# Designing a minibinder against ribose 5-phosphate isomerase B

The target is ribose 5-phosphate isomerase B from Acidobacteriota, an enzyme that interconverts ribose 5-phosphate and ribulose 5-phosphate. The site is a patch of helices and loops that mixes hydrophobic and charged side chains.

Target sequence: MALEPGTTLSVPPDALITPAAHDRARERGIEIRRSPHPSREAIALGADHAGFALKERLKAWLIELGYEVRDFGTFDERPVDYPDIAYRVARAVSRGEIARGILLDGAGIGSCIVANKLPGVRAALCYDRATARNSREHNDANVLTLGARSLDEATAREIVLVWLTHHLTEERHRRRVEKIRDIERRHLKDVE

Starting binder, 63 residues: MFKLPKGFNPVKDFKKLFGENITEEMLEFYKEKFGELAEEYIKNPDTPEGRAFAVLLATYLSR

All structures and binding outcomes here come from computation, not measurement. Each trial mutates the working design, the best so far, and is compared with it.

## Valine 55 to arginine

The binder's Val55, in helix 4, packs against the target's Leu161. Mutating it to arginine is predicted to impair binding severely. No reliable pose emerges, probably because a long, charged side chain suits this hydrophobic spot poorly.

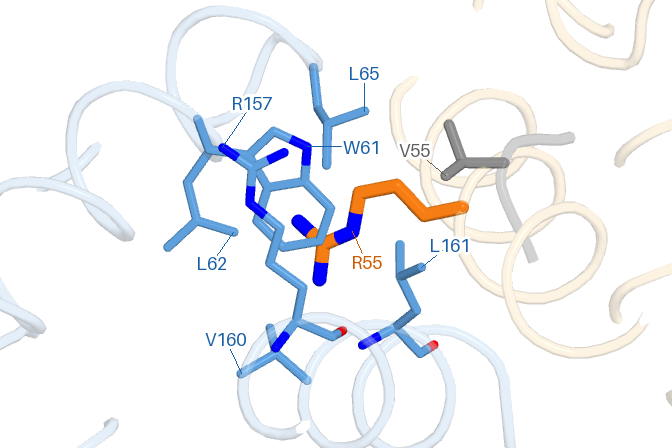
Valine 55 to arginine near target Leu65 and Leu161, with the old side chain gray, the new one orange and target residues blue. In every panel, a dashed line is a polar contact in that particular model; the text goes by what most predictions agree on, which may be fewer bonds.

## Glutamate 32 to arginine

Glu32, in binder helix 2, only grazes the target's Arg133. Predicted affinity for the arginine variant goes down. Its placement is uncertain, but the charge reversal may replace a weak attraction to Arg133 with repulsion.

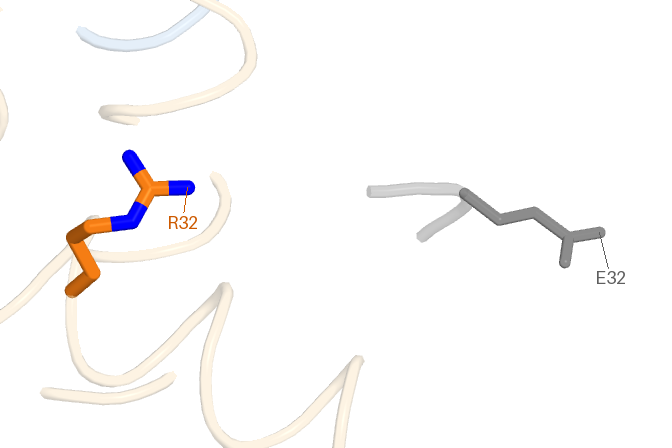
Glutamate 32 to arginine, with no target residue close enough to draw.

## Alanine 52 to serine

The binder's Ala52, in helix 4, lightly touches target Leu65, Tyr67, Leu161 and Thr165. With serine, the modelled hold on the target loosens greatly. The model finds no convincing pose, perhaps because a hydroxyl is costly to bury in these largely nonpolar surroundings.

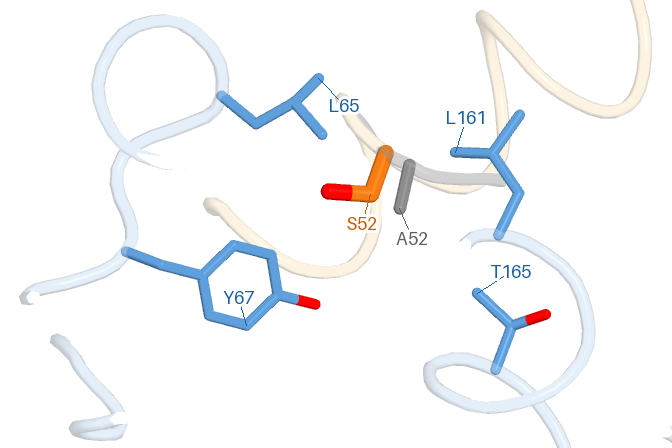
Alanine 52 to serine among target Leu65, Tyr67, Leu161 and Thr165.

## Arginine 51 to tryptophan

Arg51, in binder helix 4, lies against the target's Leu65 and hydrogen-bonds to its backbone. Putting tryptophan here should make binding much weaker. The complex is unresolved, and a rigid ring probably cannot reproduce arginine's reach and bonding geometry.

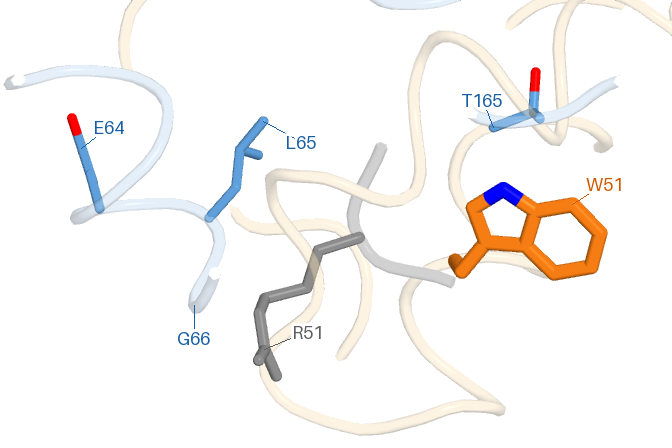
Arginine 51 to tryptophan beside target Glu64, Leu65, Gly66 and Thr165.

## Glycine 35 to lysine

Gly35, in a binder loop, brushes target Arg133, Glu137 and His166. Mutation to lysine is expected to impair binding badly. Lysine could in principle pair with Glu137, yet no dependable pose appears. The loop may need glycine's small size or backbone freedom.

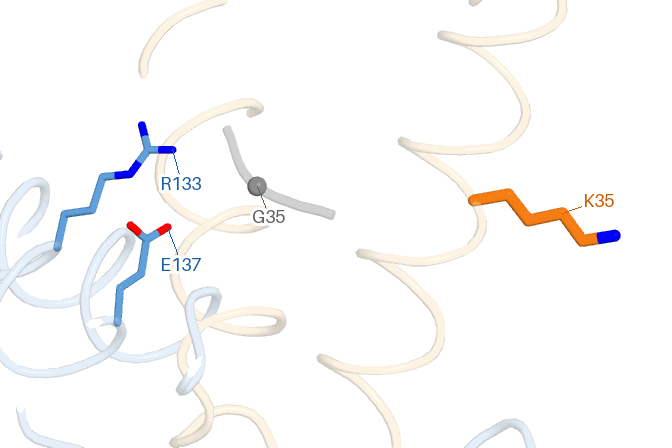
Glycine 35 to lysine near target Arg133 and Glu137.

## Arginine 51 to alanine

Alanine shortens the binder side chain that packs on and bonds to target Leu65. Predicted affinity drops steeply, and the binder cannot be placed reliably. Since a small residue also fares badly, bulk alone seems not to explain the tryptophan result.

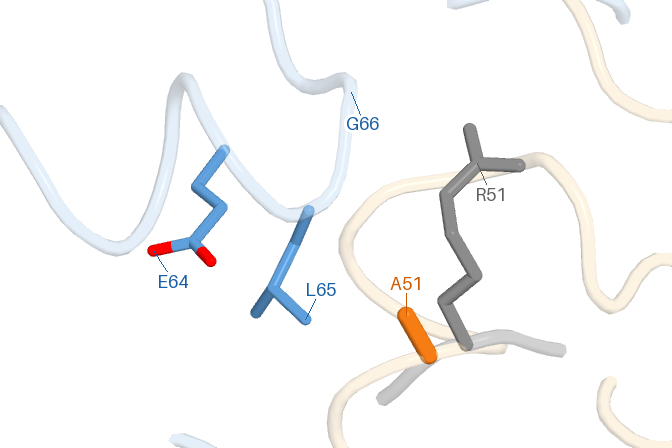
Arginine 51 to alanine beside target Glu64, Leu65 and Gly66.

## Arginine 51 to methionine

Methionine offers a long, flexible, uncharged replacement for the binder's arginine against target Leu65. The computed hold becomes far looser, with no settled pose. This suggests that arginine's charged, hydrogen-bonding tip matters beyond the packing of its stem.

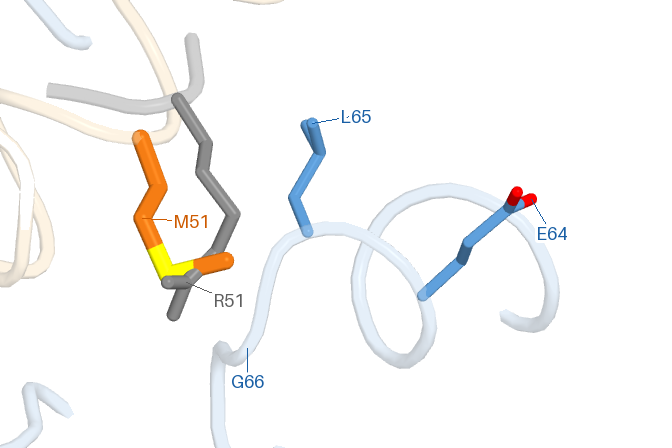
Arginine 51 to methionine beside target Glu64, Leu65 and Gly66.

## Glycine 35 to glutamine

This mutation puts a neutral polar side chain where the binder's loop skims target Arg133, Glu137 and His166. It should make binding much weaker. The pose is again uncertain. As lysine and glutamine fare alike, crowding or loop strain is a likelier cause than charge.

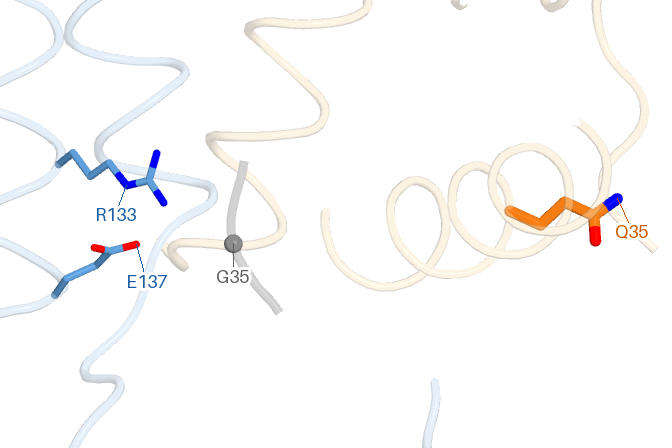
Glycine 35 to glutamine near target Arg133 and Glu137.

## Tyrosine 41 to asparagine and proline 48 to asparagine

Tyr41, in binder helix 3, packs on target Thr165 and hydrogen-bonds to its backbone. Pro48, in helix 4, rests on target Gly66 and Tyr67. Together, the asparagines are predicted to impair binding, and they yield no trustworthy pose. Lost ring packing may be responsible, but neither mutation can be blamed individually.

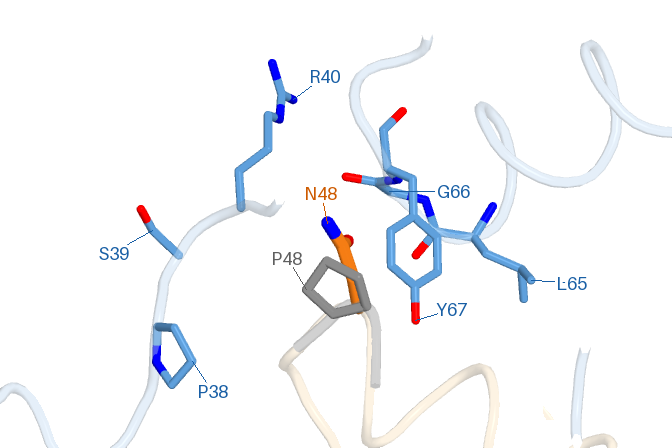
Proline 48 to asparagine near target Arg40, Gly66 and Tyr67.

## Arginine 51 to tyrosine

Tyrosine brings a ring and a hydroxyl to the binder position that grips target Leu65 and its backbone. Predicted affinity falls sharply, leaving the pose undetermined. A hydrogen-bond donor alone appears insufficient without arginine's shape or charge.

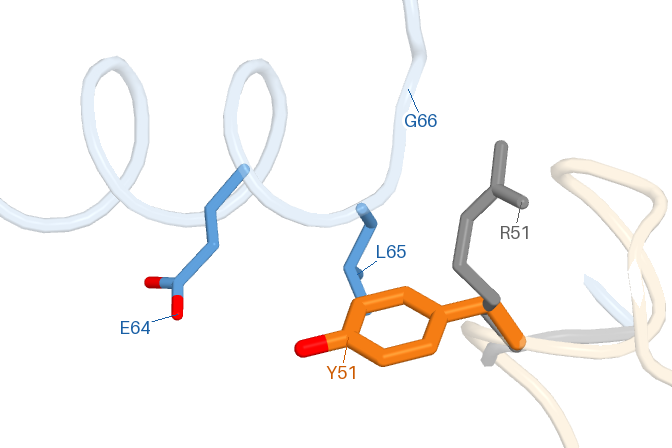
Arginine 51 to tyrosine beside target Glu64, Leu65 and Gly66.

## Leucine 37 to glycine

The binder's Leu37, in helix 3, packs against target His167. With glycine, the modelled hold tightens, and this variant becomes the working design. Gly37 makes no lasting target contact, so the contacts do not explain the gain. Removing the side chain may let the helix settle more comfortably.

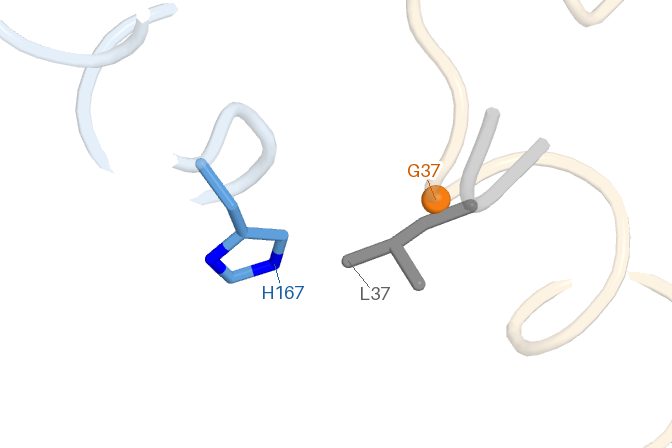
Leucine 37 to glycine next to target His167.

## Glutamate 49 to aspartate

Glu49, in binder helix 4, forms a salt bridge with target Arg100. Shortening it to aspartate should make binding tighter, and the mutation is carried forward.

Asp49 keeps the salt bridge and adds hydrogen bonding to target Tyr67, including through backbone. The binder's Pro48 also gains a backbone hydrogen bond with Tyr67. The shorter acid probably lets this end of the helix sit closer while preserving the charge pair.

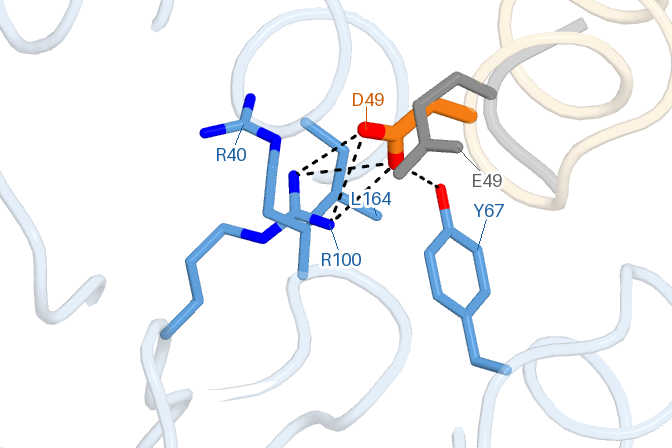
Glutamate 49 to aspartate among target Arg40, Tyr67, Arg100 and Leu164.

## Arginine 51 to proline

The binder's Arg51 still packs on target Leu65 and bonds to its backbone. Proline is predicted to impair binding severely, and no credible pose results. Like the other replacements it lacks arginine's tip, and it may also distort the helix.

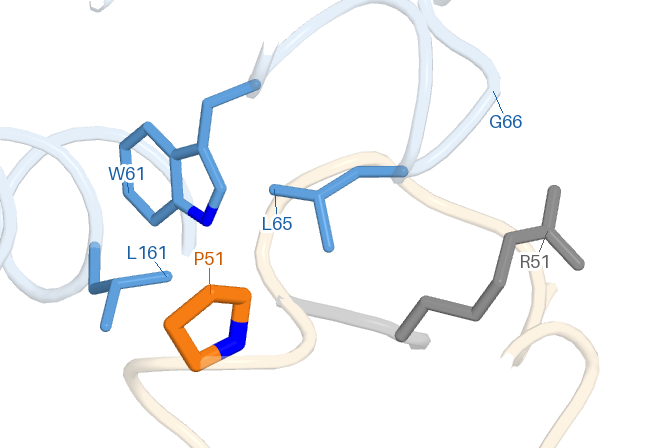
Arginine 51 to proline near target Trp61, Leu65, Gly66 and Leu161.

## Proline 48 to leucine

The binder's Pro48 now packs on target Glu41, Gly66 and Tyr67, with a backbone hydrogen bond to Tyr67. Predicted affinity for the leucine variant goes far down.

Leu48 keeps those contacts, but the binder shifts. Its Phe53 gains packing on target Thr165, while Asp49 loses its backbone bond with target Tyr67 and Arg51 stops packing on target Leu65. Proline's compact, rigid ring seems to position its neighbours.

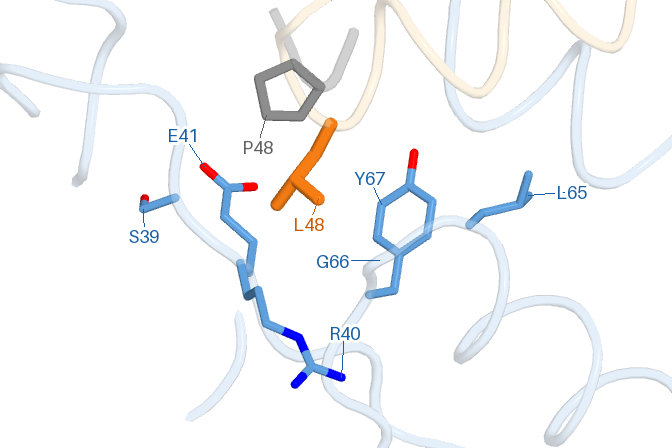
Proline 48 to leucine near target Glu41, Gly66 and Tyr67.

## Methionine 26 to arginine and tyrosine 41 to threonine

Met26, in binder helix 2, has no regular target contact. The binder's Tyr41 now packs on target Thr165 and His167 and hydrogen-bonds to His167. With both mutations, the computed hold tightens, and both enter the working design.

Arg26 stays off the interface, while Thr41 packs on Thr165 and bonds to its backbone. The binder's Gly37 gains backbone hydrogen bonds with target Glu137 and His167, and its Ala38 packs on target His166. A smaller residue at 41 plausibly lets helix 3 approach, although neither mutation is tested alone.

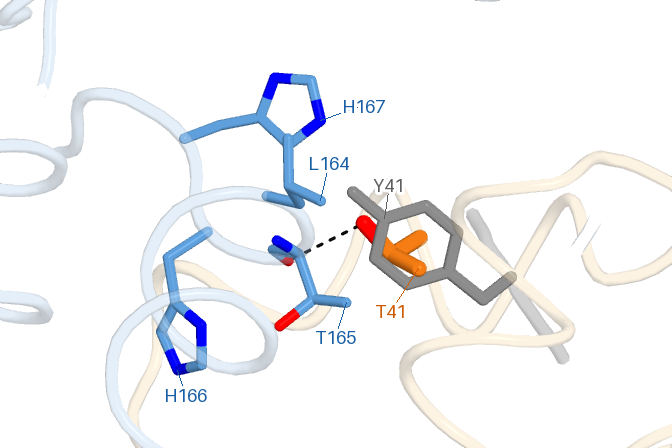
Tyrosine 41 to threonine beside target Leu164, Thr165, His166 and His167.

## Phenylalanine 8 to isoleucine

Phe8 sits in a binder loop with no persistent target contact. Isoleucine should make binding essentially no different, so the working design keeps phenylalanine. Ile8 is also off the interface, which probably explains the tolerance.

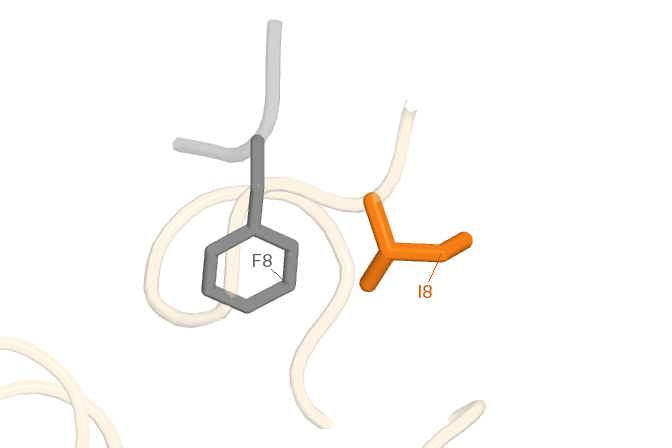
Phenylalanine 8 to isoleucine, with no target residue near enough to show.

## Aspartate 49 to glutamate and alanine 52 to methionine

The binder's Asp49 now forms salt bridges with target Arg40 and Arg100 and hydrogen-bonds with Tyr67. Its Ala52 lightly touches target Leu65, Tyr67, Leu161 and Thr165. This pair of mutations is predicted to impair binding greatly, with no reliable pose. Glutamate undoes an earlier gain and methionine may crowd a tight space, but their effects cannot be separated.

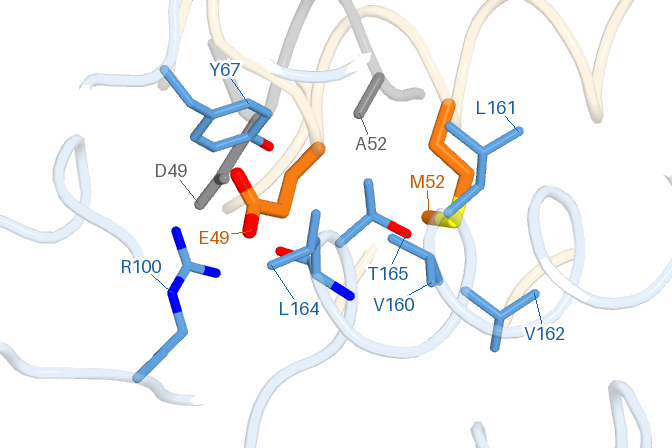
Aspartate 49 to glutamate and alanine 52 to methionine near target Tyr67, Arg100, Leu161 and Thr165.

## Phenylalanine 53 to leucine

Phe53, in binder helix 4, packs on target Thr165. Predicted affinity for the leucine variant goes up, and the mutation is kept. Leu53 preserves that packing, while the binder's Tyr60 gains contact with target Arg129. The smaller hydrophobic side chain may seat the helix better along its length.

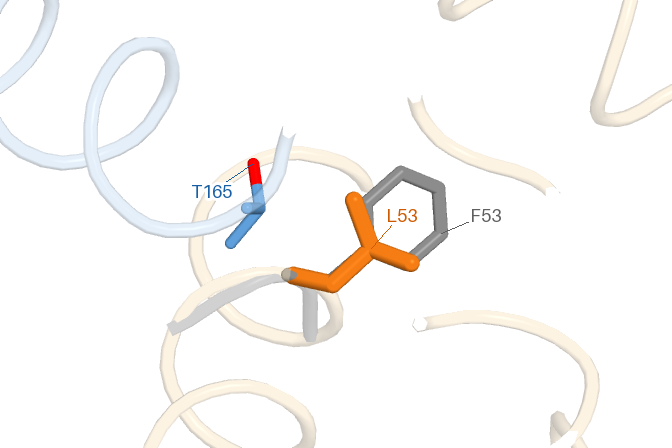
Phenylalanine 53 to leucine against target Thr165.

## The resulting design

The best design combines methionine 26 to arginine, leucine 37 to glycine, tyrosine 41 to threonine, glutamate 49 to aspartate and phenylalanine 53 to leucine. It is predicted to bind far better than the starting binder, and its interface is modelled with confidence.

Final sequence: MFKLPKGFNPVKDFKKLFGENITEERLEFYKEKFGEGAEETIKNPDTPDGRALAVLLATYLSR

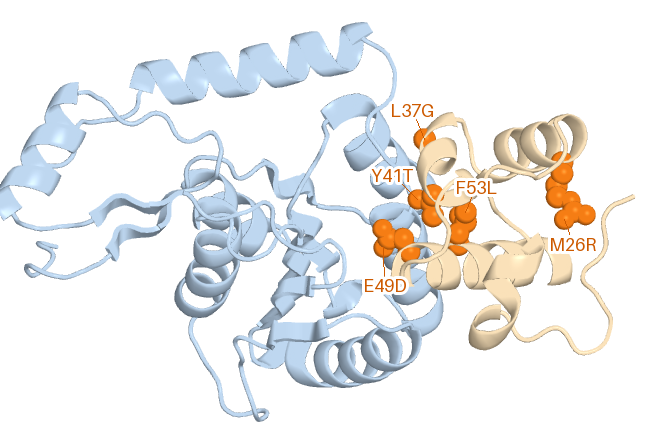
The final complex, with the target pale blue, the binder pale orange and the side chains that differ from the start as orange spheres.

## What this target wants from a binder

Binder helix 4 carries much of the modelled interface. The predictions favor proline at 48 against target Gly66 and Tyr67, aspartate at 49 facing Arg40, Tyr67 and Arg100, and arginine at 51 reaching the Leu65 backbone. They also favor modest nonpolar residues: alanine at 52, leucine at 53 on target Thr165, and valine at 55 on target Leu161. The binder's Leu56 packs on target Leu161 and Val162, and its Arg63 pairs with target Glu158, though neither is tested by mutation.

Along the target stretch from Thr165 to His167, the predictions favor small residues that allow backbone hydrogen bonds: glycine at binder positions 35 and 37, and probably threonine at 41. They argue against replacing the binder's Arg51 or Pro48, adding a side chain at 35, putting polar groups at 52 or 55, and placing a positive charge at 32.